Scientist: The target is a bacterial YlxR domain-containing protein: MTPNHVPIRTCLGCGQRRPQGELMRITIKDGVPVADTHVRFQGRGAYLCPSRNCVTLLRKKRGRLAHALRSALPRDAEEGFLRRLTPVTGNEVED

The starting nanobody, numbered sequentially, is: EVQLVESGGGLVQAGGSLRLSCVASGIKEPSLYQAWYRQPPGNERDWVATIWVEFARYADSVKGRFTVSRDNAKNTLYLQMNSLEPEDTATYYCWDLEYKIWGQGTLVTVSS

Colleague: All structures and outcomes here are computed predictions, untested by experiment.

Scientist: Is the candidate with lysine in place of the binder's Arg57 a poorer binder than the start?

Colleague: No, it is predicted to be equivalent, so Arg57 stays. This CDR2 arginine rests on the target's Phe41, near the like charge of Arg40. Lysine instead forms a salt bridge with the target's Asp36, apparently an even trade.

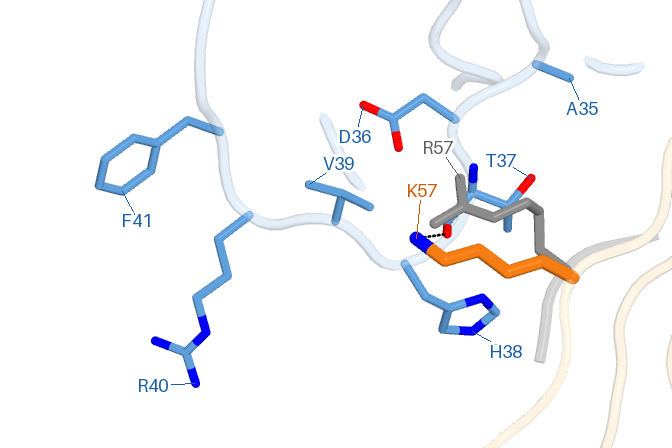
Lysine (orange) in place of Arg57 (gray), with target residues including Asp36, Arg40 and Phe41 in blue. Here and below, any dashes link polar atoms that lie close in one sampled model; the text counts only contacts that most of the models share.

Scientist: Is glycine in place of Val53 going to make binding worse?

Colleague: No, better in the prediction, and this becomes the running best. In CDR2, valine lies against the target's Arg84 and Leu85, which glycine only grazes. The binder shifts: its Leu32 gains the target's Ser51 and Thr86, while its Tyr33 gains Thr37 but loses Ser51 and a hydrogen bond to Leu85. Removing bulk may let it settle more comfortably.

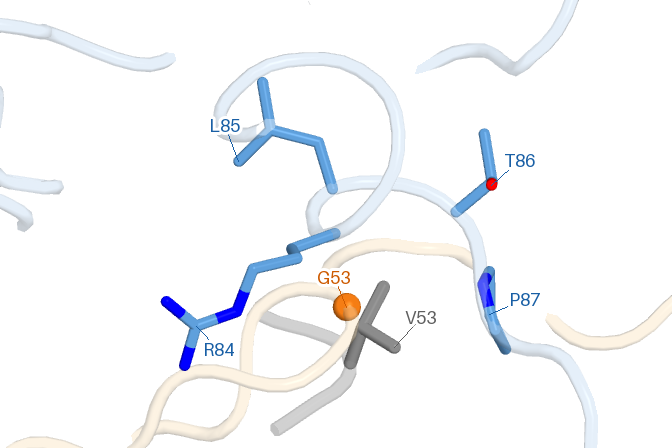
Glycine in place of Val53, with target residues Arg84 to Pro87.

Scientist: Before I order tyrosine in place of Phe55, does it hurt binding?

Colleague: No, it is predicted to be neutral, and Phe55 stays. Either ring at this CDR2 position meets the target's helical Phe81, Arg84 and Leu85, so the hydroxyl seems to add little.

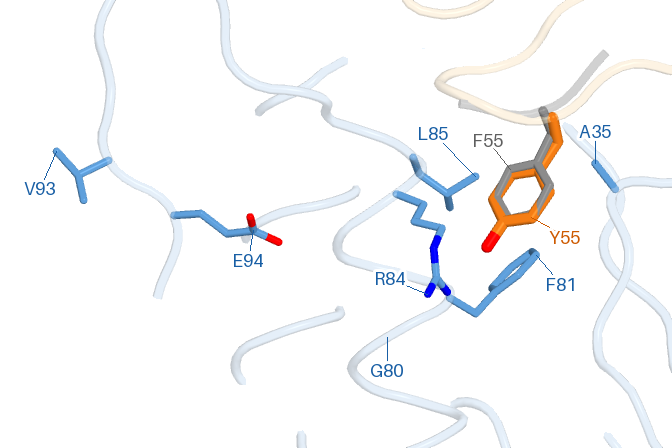
Tyrosine in place of Phe55, with the target's Phe81, Arg84 and Leu85.

Scientist: Would tryptophan in place of Leu97 be expected to raise or lower binding?

Colleague: Lower it, most likely. This CDR3 leucine sits against the target's Glu22 and Pro50. With tryptophan, the binder cannot be placed reliably, perhaps because the double ring is too large for the space.

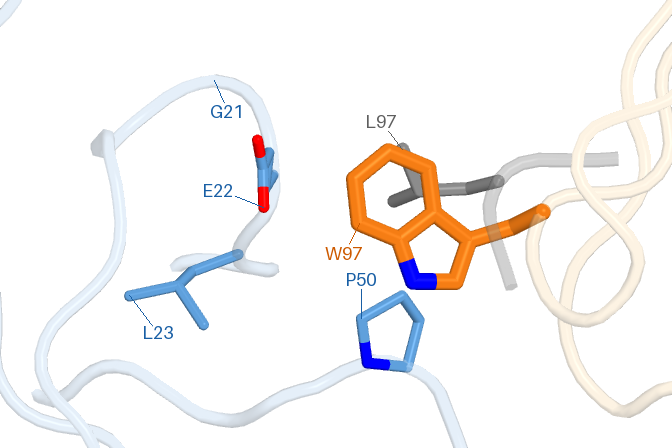
Tryptophan in place of Leu97, with the target's Glu22 and Pro50.

Scientist: Does aspartate in place of the binder's Trp52 make a poorer binder?

Colleague: No, a predicted equivalent, so tryptophan stays. From CDR2 it covers the target's Met24, Arg25, Ile26, Ala35 and Leu85. Aspartate keeps Ala35 and hydrogen-bonds to Thr37, while the binder's Leu32 picks up the target's Met24 and Pro50, possibly compensating for the missing ring.

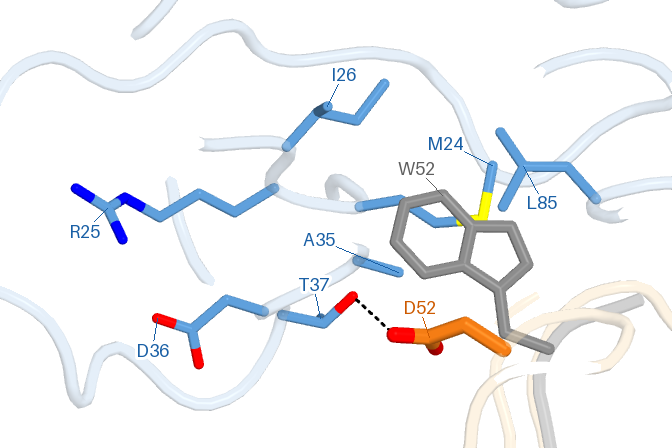
Aspartate in place of Trp52, with the target's Met24, Ala35 and Thr37.

Scientist: Will the candidate with aspartate in place of Leu32 bind worse?

Colleague: Yes, far worse by prediction. This CDR1 leucine touches the target's Ser51, Arg52, Thr86 and Pro87, and aspartate leaves no dependable binding arrangement. Burying a charge where a hydrophobic side chain sits is probably costly.

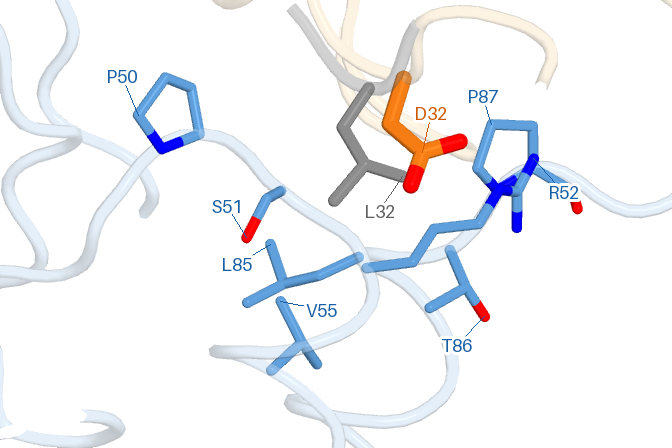
Aspartate in place of Leu32, overlaid on the earlier pose, with the target's Arg52, Thr86 and Pro87.

Scientist: Before lysine in place of Gly53 goes on the order sheet, does it hurt?

Colleague: Yes, predicted binding suffers. Glycine only brushes the target from Arg84 to Pro87, and with lysine the binder's placement becomes uncertain. A long side chain may crowd that stretch, and its charge may repel Arg84.

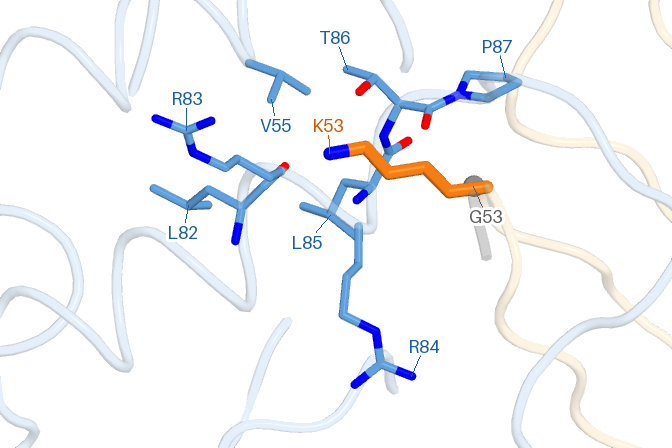
Lysine in place of Gly53, overlaid on the earlier pose, with target residues Arg84 to Pro87.

Scientist: Should leucine in place of Ile51 raise or lower binding?

Colleague: Neither, according to the prediction, so Ile51 stays. Neither residue at this CDR2 position touches the target consistently, and a new contact between the binder's Pro30 and the target's Thr89 brings no evident benefit.

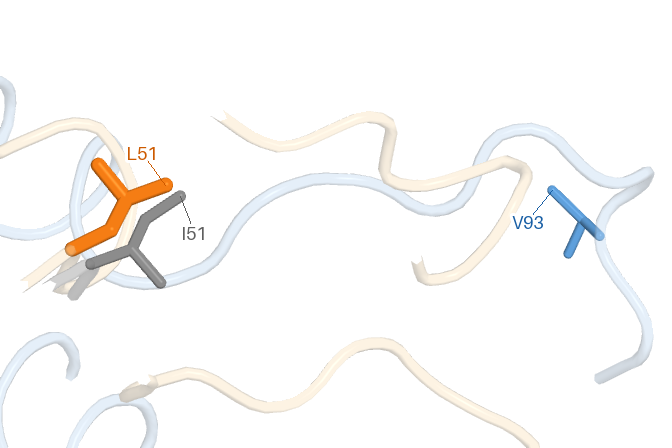
Leucine in place of Ile51, with the target's Val93.

Scientist: Is the candidate with proline in place of Glu29 a poorer binder?

Colleague: No, it is predicted to be far better, and becomes the running best. This CDR1 position loses its salt bridge with the target's Arg52 but still leans on that residue. The binder repositions, and its Tyr33 gives up the target's Thr37 to recover Pro50, Ser51 and the hydrogen bond to Leu85's backbone. That seating may be worth more than the salt bridge.

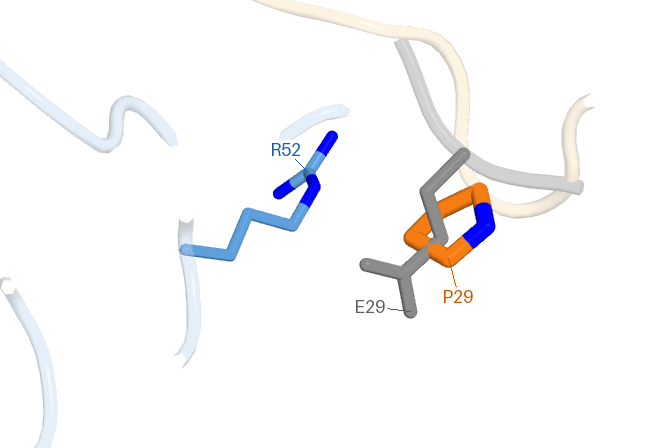
Proline in place of Glu29, with the target's Arg52.

Scientist: Is arginine in place of Lys100 going to weaken binding?

Colleague: No, modelled binding is about equal, and Lys100 stays. Both form a salt bridge from CDR3 to the target's Glu22. Arginine avoids lysine's closeness to the target's positive Arg18, without apparent gain.

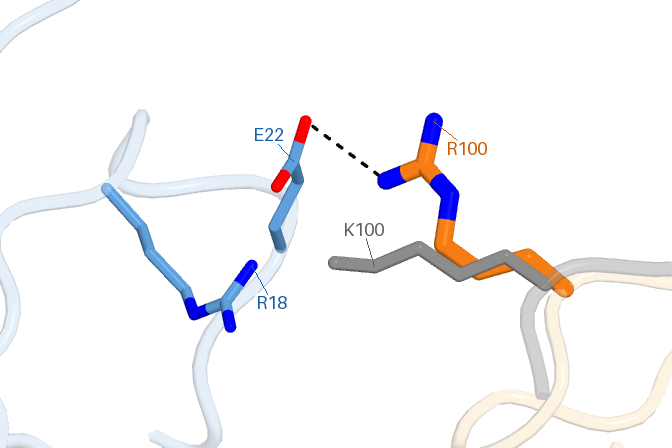
Arginine in place of Lys100, with the target's Arg18 and Glu22.

Scientist: Before I order leucine in place of the binder's Trp52, does it hurt binding?

Colleague: No, it is predicted to help, and joins Pro29 and Gly53 in the running best. Leucine keeps tryptophan's contacts with the target's Met24, Ala35, Asp36 and Thr37, dropping Arg25. The binder's Arg57 now reaches Asp36 and its Leu97 reaches Thr37, so a smaller hydrophobic residue may let its neighbours fit better.

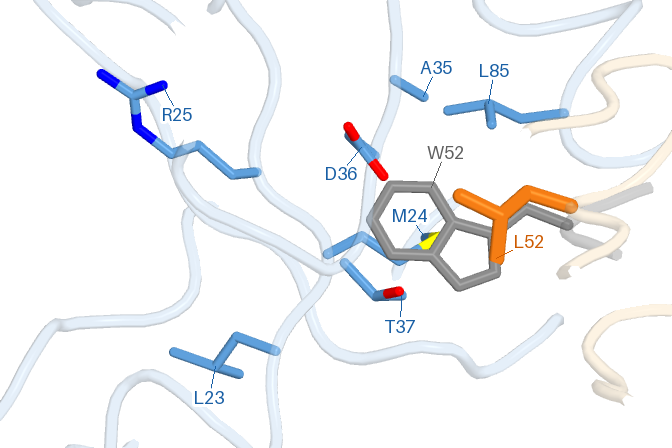
Leucine in place of Trp52, with the target's Met24, Ala35, Asp36 and Thr37.

Scientist: On this running best, would arginine in place of Lys100 raise or lower binding?

Colleague: Neither is expected, so lysine stays. Here lysine touches the target's Glu22 and arginine adds a salt bridge to it. Such pairs often gain little because they compete with water.

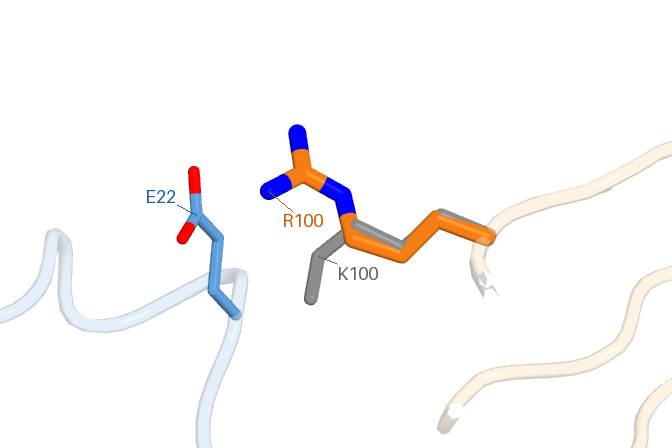
Arginine in place of Lys100, with the target's Glu22.

Scientist: Does tyrosine in place of Pro30 give a poorer binder?

Colleague: No, an equivalent one as modelled, and Pro30 stays. Both hydrogen-bond to the target's Arg52 through the CDR1 backbone, which may be why the side chain matters little.

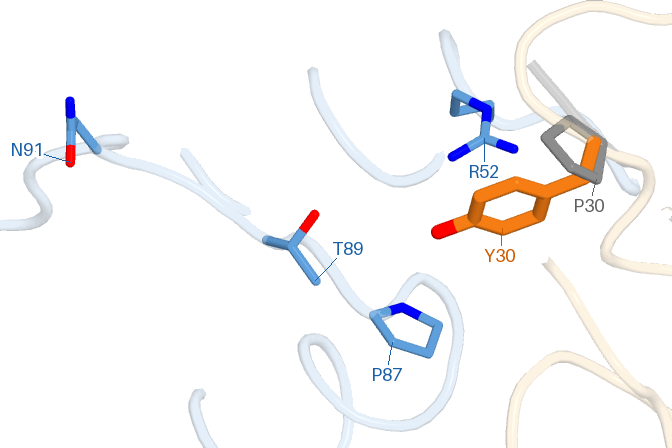
Tyrosine in place of Pro30, with the target's Arg52, Pro87 and Thr89.

Scientist: Is the candidate with valine in place of the binder's Leu52 going to bind worse?

Colleague: Yes, far worse in the prediction. Valine loses the target's Ala35 and Asp36 and only skims Met24 and Thr37, while the binder's Tyr33 loses its hydrogen bond to the target's Leu85. Tryptophan, aspartate and leucine all reach Ala35, so valine may be too short, or branch too near the backbone.

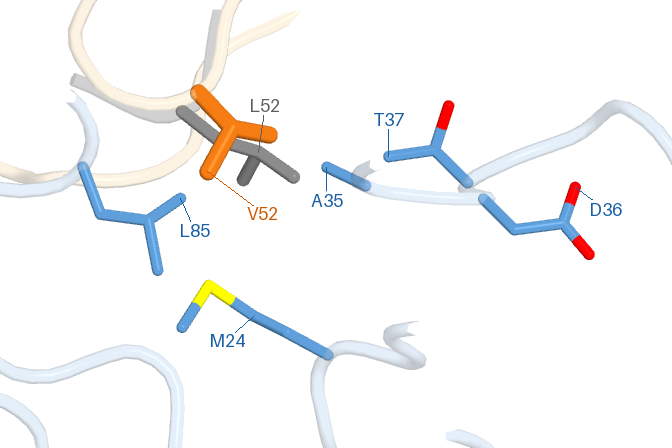
Valine in place of Leu52, with the target's Met24, Ala35, Asp36 and Thr37.

Scientist: Before I add isoleucine in place of Leu97 to the order, does it hurt?

Colleague: Yes, computed binding suffers. Leucine spans the target's Thr37 and Pro50, whereas isoleucine keeps only Pro50. The binder's Glu98 gains a hydrogen bond to the backbone of the target's Arg52, but leucine's shape seems to matter more.

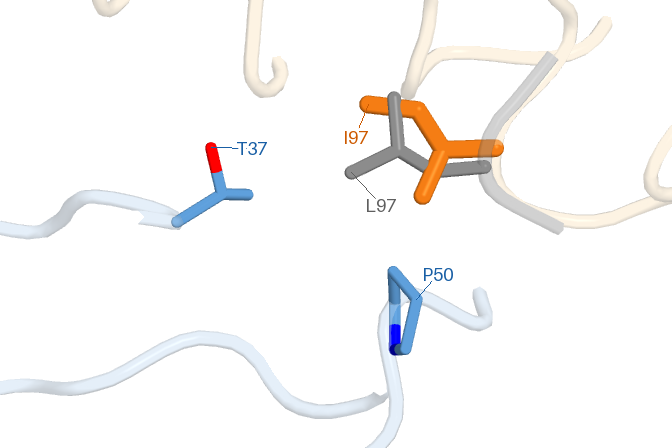
Isoleucine in place of Leu97, with the target's Thr37 and Pro50.

Scientist: Would aspartate in place of Leu32 now be expected to raise or lower binding?

Colleague: Lower it greatly, the prediction says. Leucine now rests on the target's Arg52 and Thr86, and aspartate again yields no trustworthy placement. The nearby positive charge apparently cannot make up for the lost hydrophobic contact.

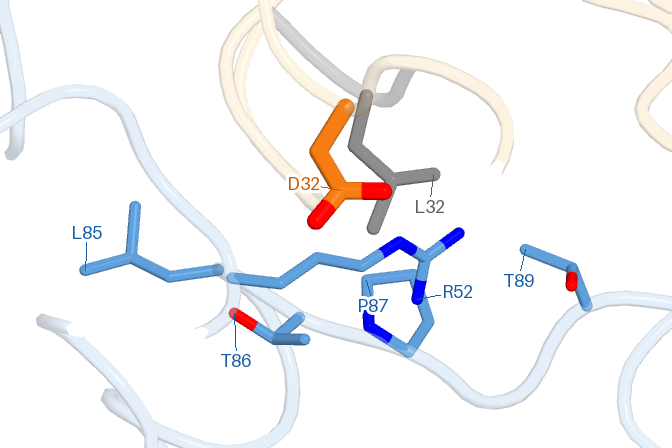
Aspartate in place of Leu32, overlaid on the earlier pose, with the target's Arg52 and Thr86.

Scientist: Is the candidate with phenylalanine in place of Gly53 a poorer binder?

Colleague: Yes, it is predicted to be poorer. The ring lies along the target from Arg84 to Pro87, where glycine hardly touches. However, the binder's Leu52 loses the target's Asp36 and Thr37, and its Arg57 loses Asp36. Bulk here may lever the rest of CDR2 away.

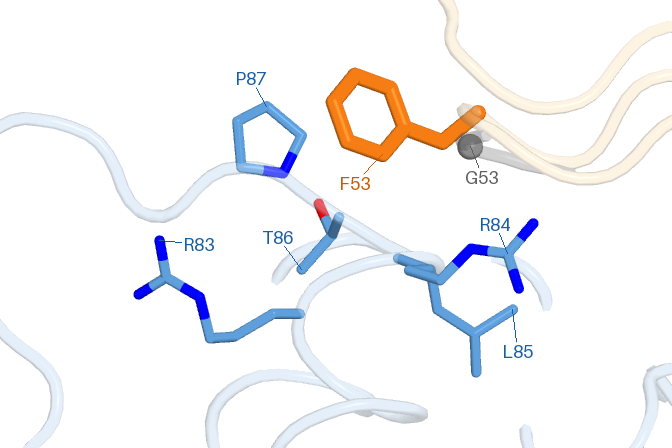
Phenylalanine in place of Gly53, with target residues Arg83 to Pro87.

Scientist: Will lysine in place of Pro29 make binding worse?

Colleague: No, it is modelled as about equal, and Pro29 stays. Lysine still touches the target's Arg52 despite their like charges, and forms a salt bridge with the target's Glu92. The earlier gain may therefore owe more to removing glutamate than to proline's rigidity.

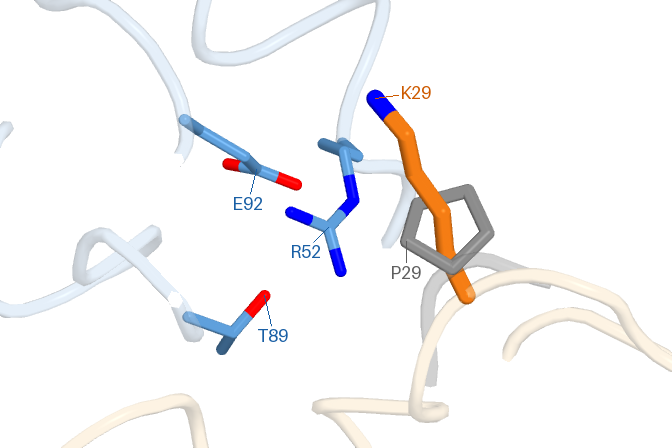
Lysine in place of Pro29, with the target's Arg52 and Glu92.

Scientist: Before I order histidine in place of Arg57, does it hurt binding?

Colleague: Yes, predicted binding suffers badly. Arginine lies against the target's Asp36, near Arg40, while histidine touches Ala35 and hydrogen-bonds to its backbone. Those contacts hardly explain so large a drop, though the earlier tolerance of lysine suggests that length and positive charge matter.

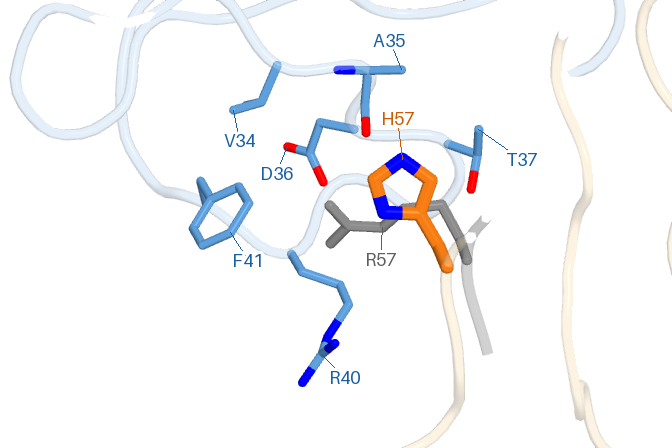
Histidine in place of Arg57, with the target's Ala35, Asp36 and Arg40.

Scientist: Which design is best overall?

Colleague: The one with proline in place of Glu29, leucine in place of Trp52 and glycine in place of Val53. It has a confidently modelled interface and is predicted to bind far better than the start: EVQLVESGGGLVQAGGSLRLSCVASGIKPPSLYQAWYRQPPGNERDWVATILGEFARYADSVKGRFTVSRDNAKNTLYLQMNSLEPEDTATYYCWDLEYKIWGQGTLVTVSS

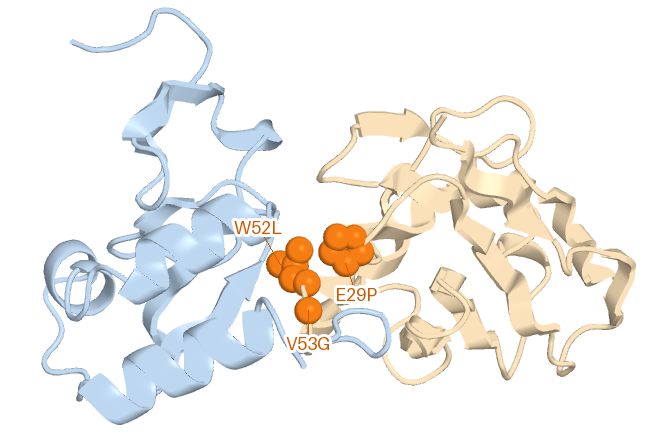
The whole final complex, with the target pale blue, the binder pale orange and the changed side chains as orange spheres.

Scientist: What does this target want from a binder?

Colleague: The predictions favor hydrophobic side chains of a particular shape, with leucine at three binder positions. Leu32 meets the target's Arg52 and Thr86, Leu52 covers its Met24 and Ala35 to Thr37, and Leu97 spans its Thr37 and Pro50. Around them, the binder's Tyr33 hydrogen-bonds to the target's Leu85 and Thr86, and either phenylalanine or tyrosine at binder position 55 suits the target's Phe81, Arg84 and Leu85.

Elsewhere on the binder, they favor glycine at 53, proline or lysine over glutamate at 29, and a long, positive side chain at 57. They disfavor aspartate at 32, valine at 52, bulk at 53, histidine at 57, and tryptophan or isoleucine at 97. An extra contact or salt bridge seems to count for less than letting the loops sit well together.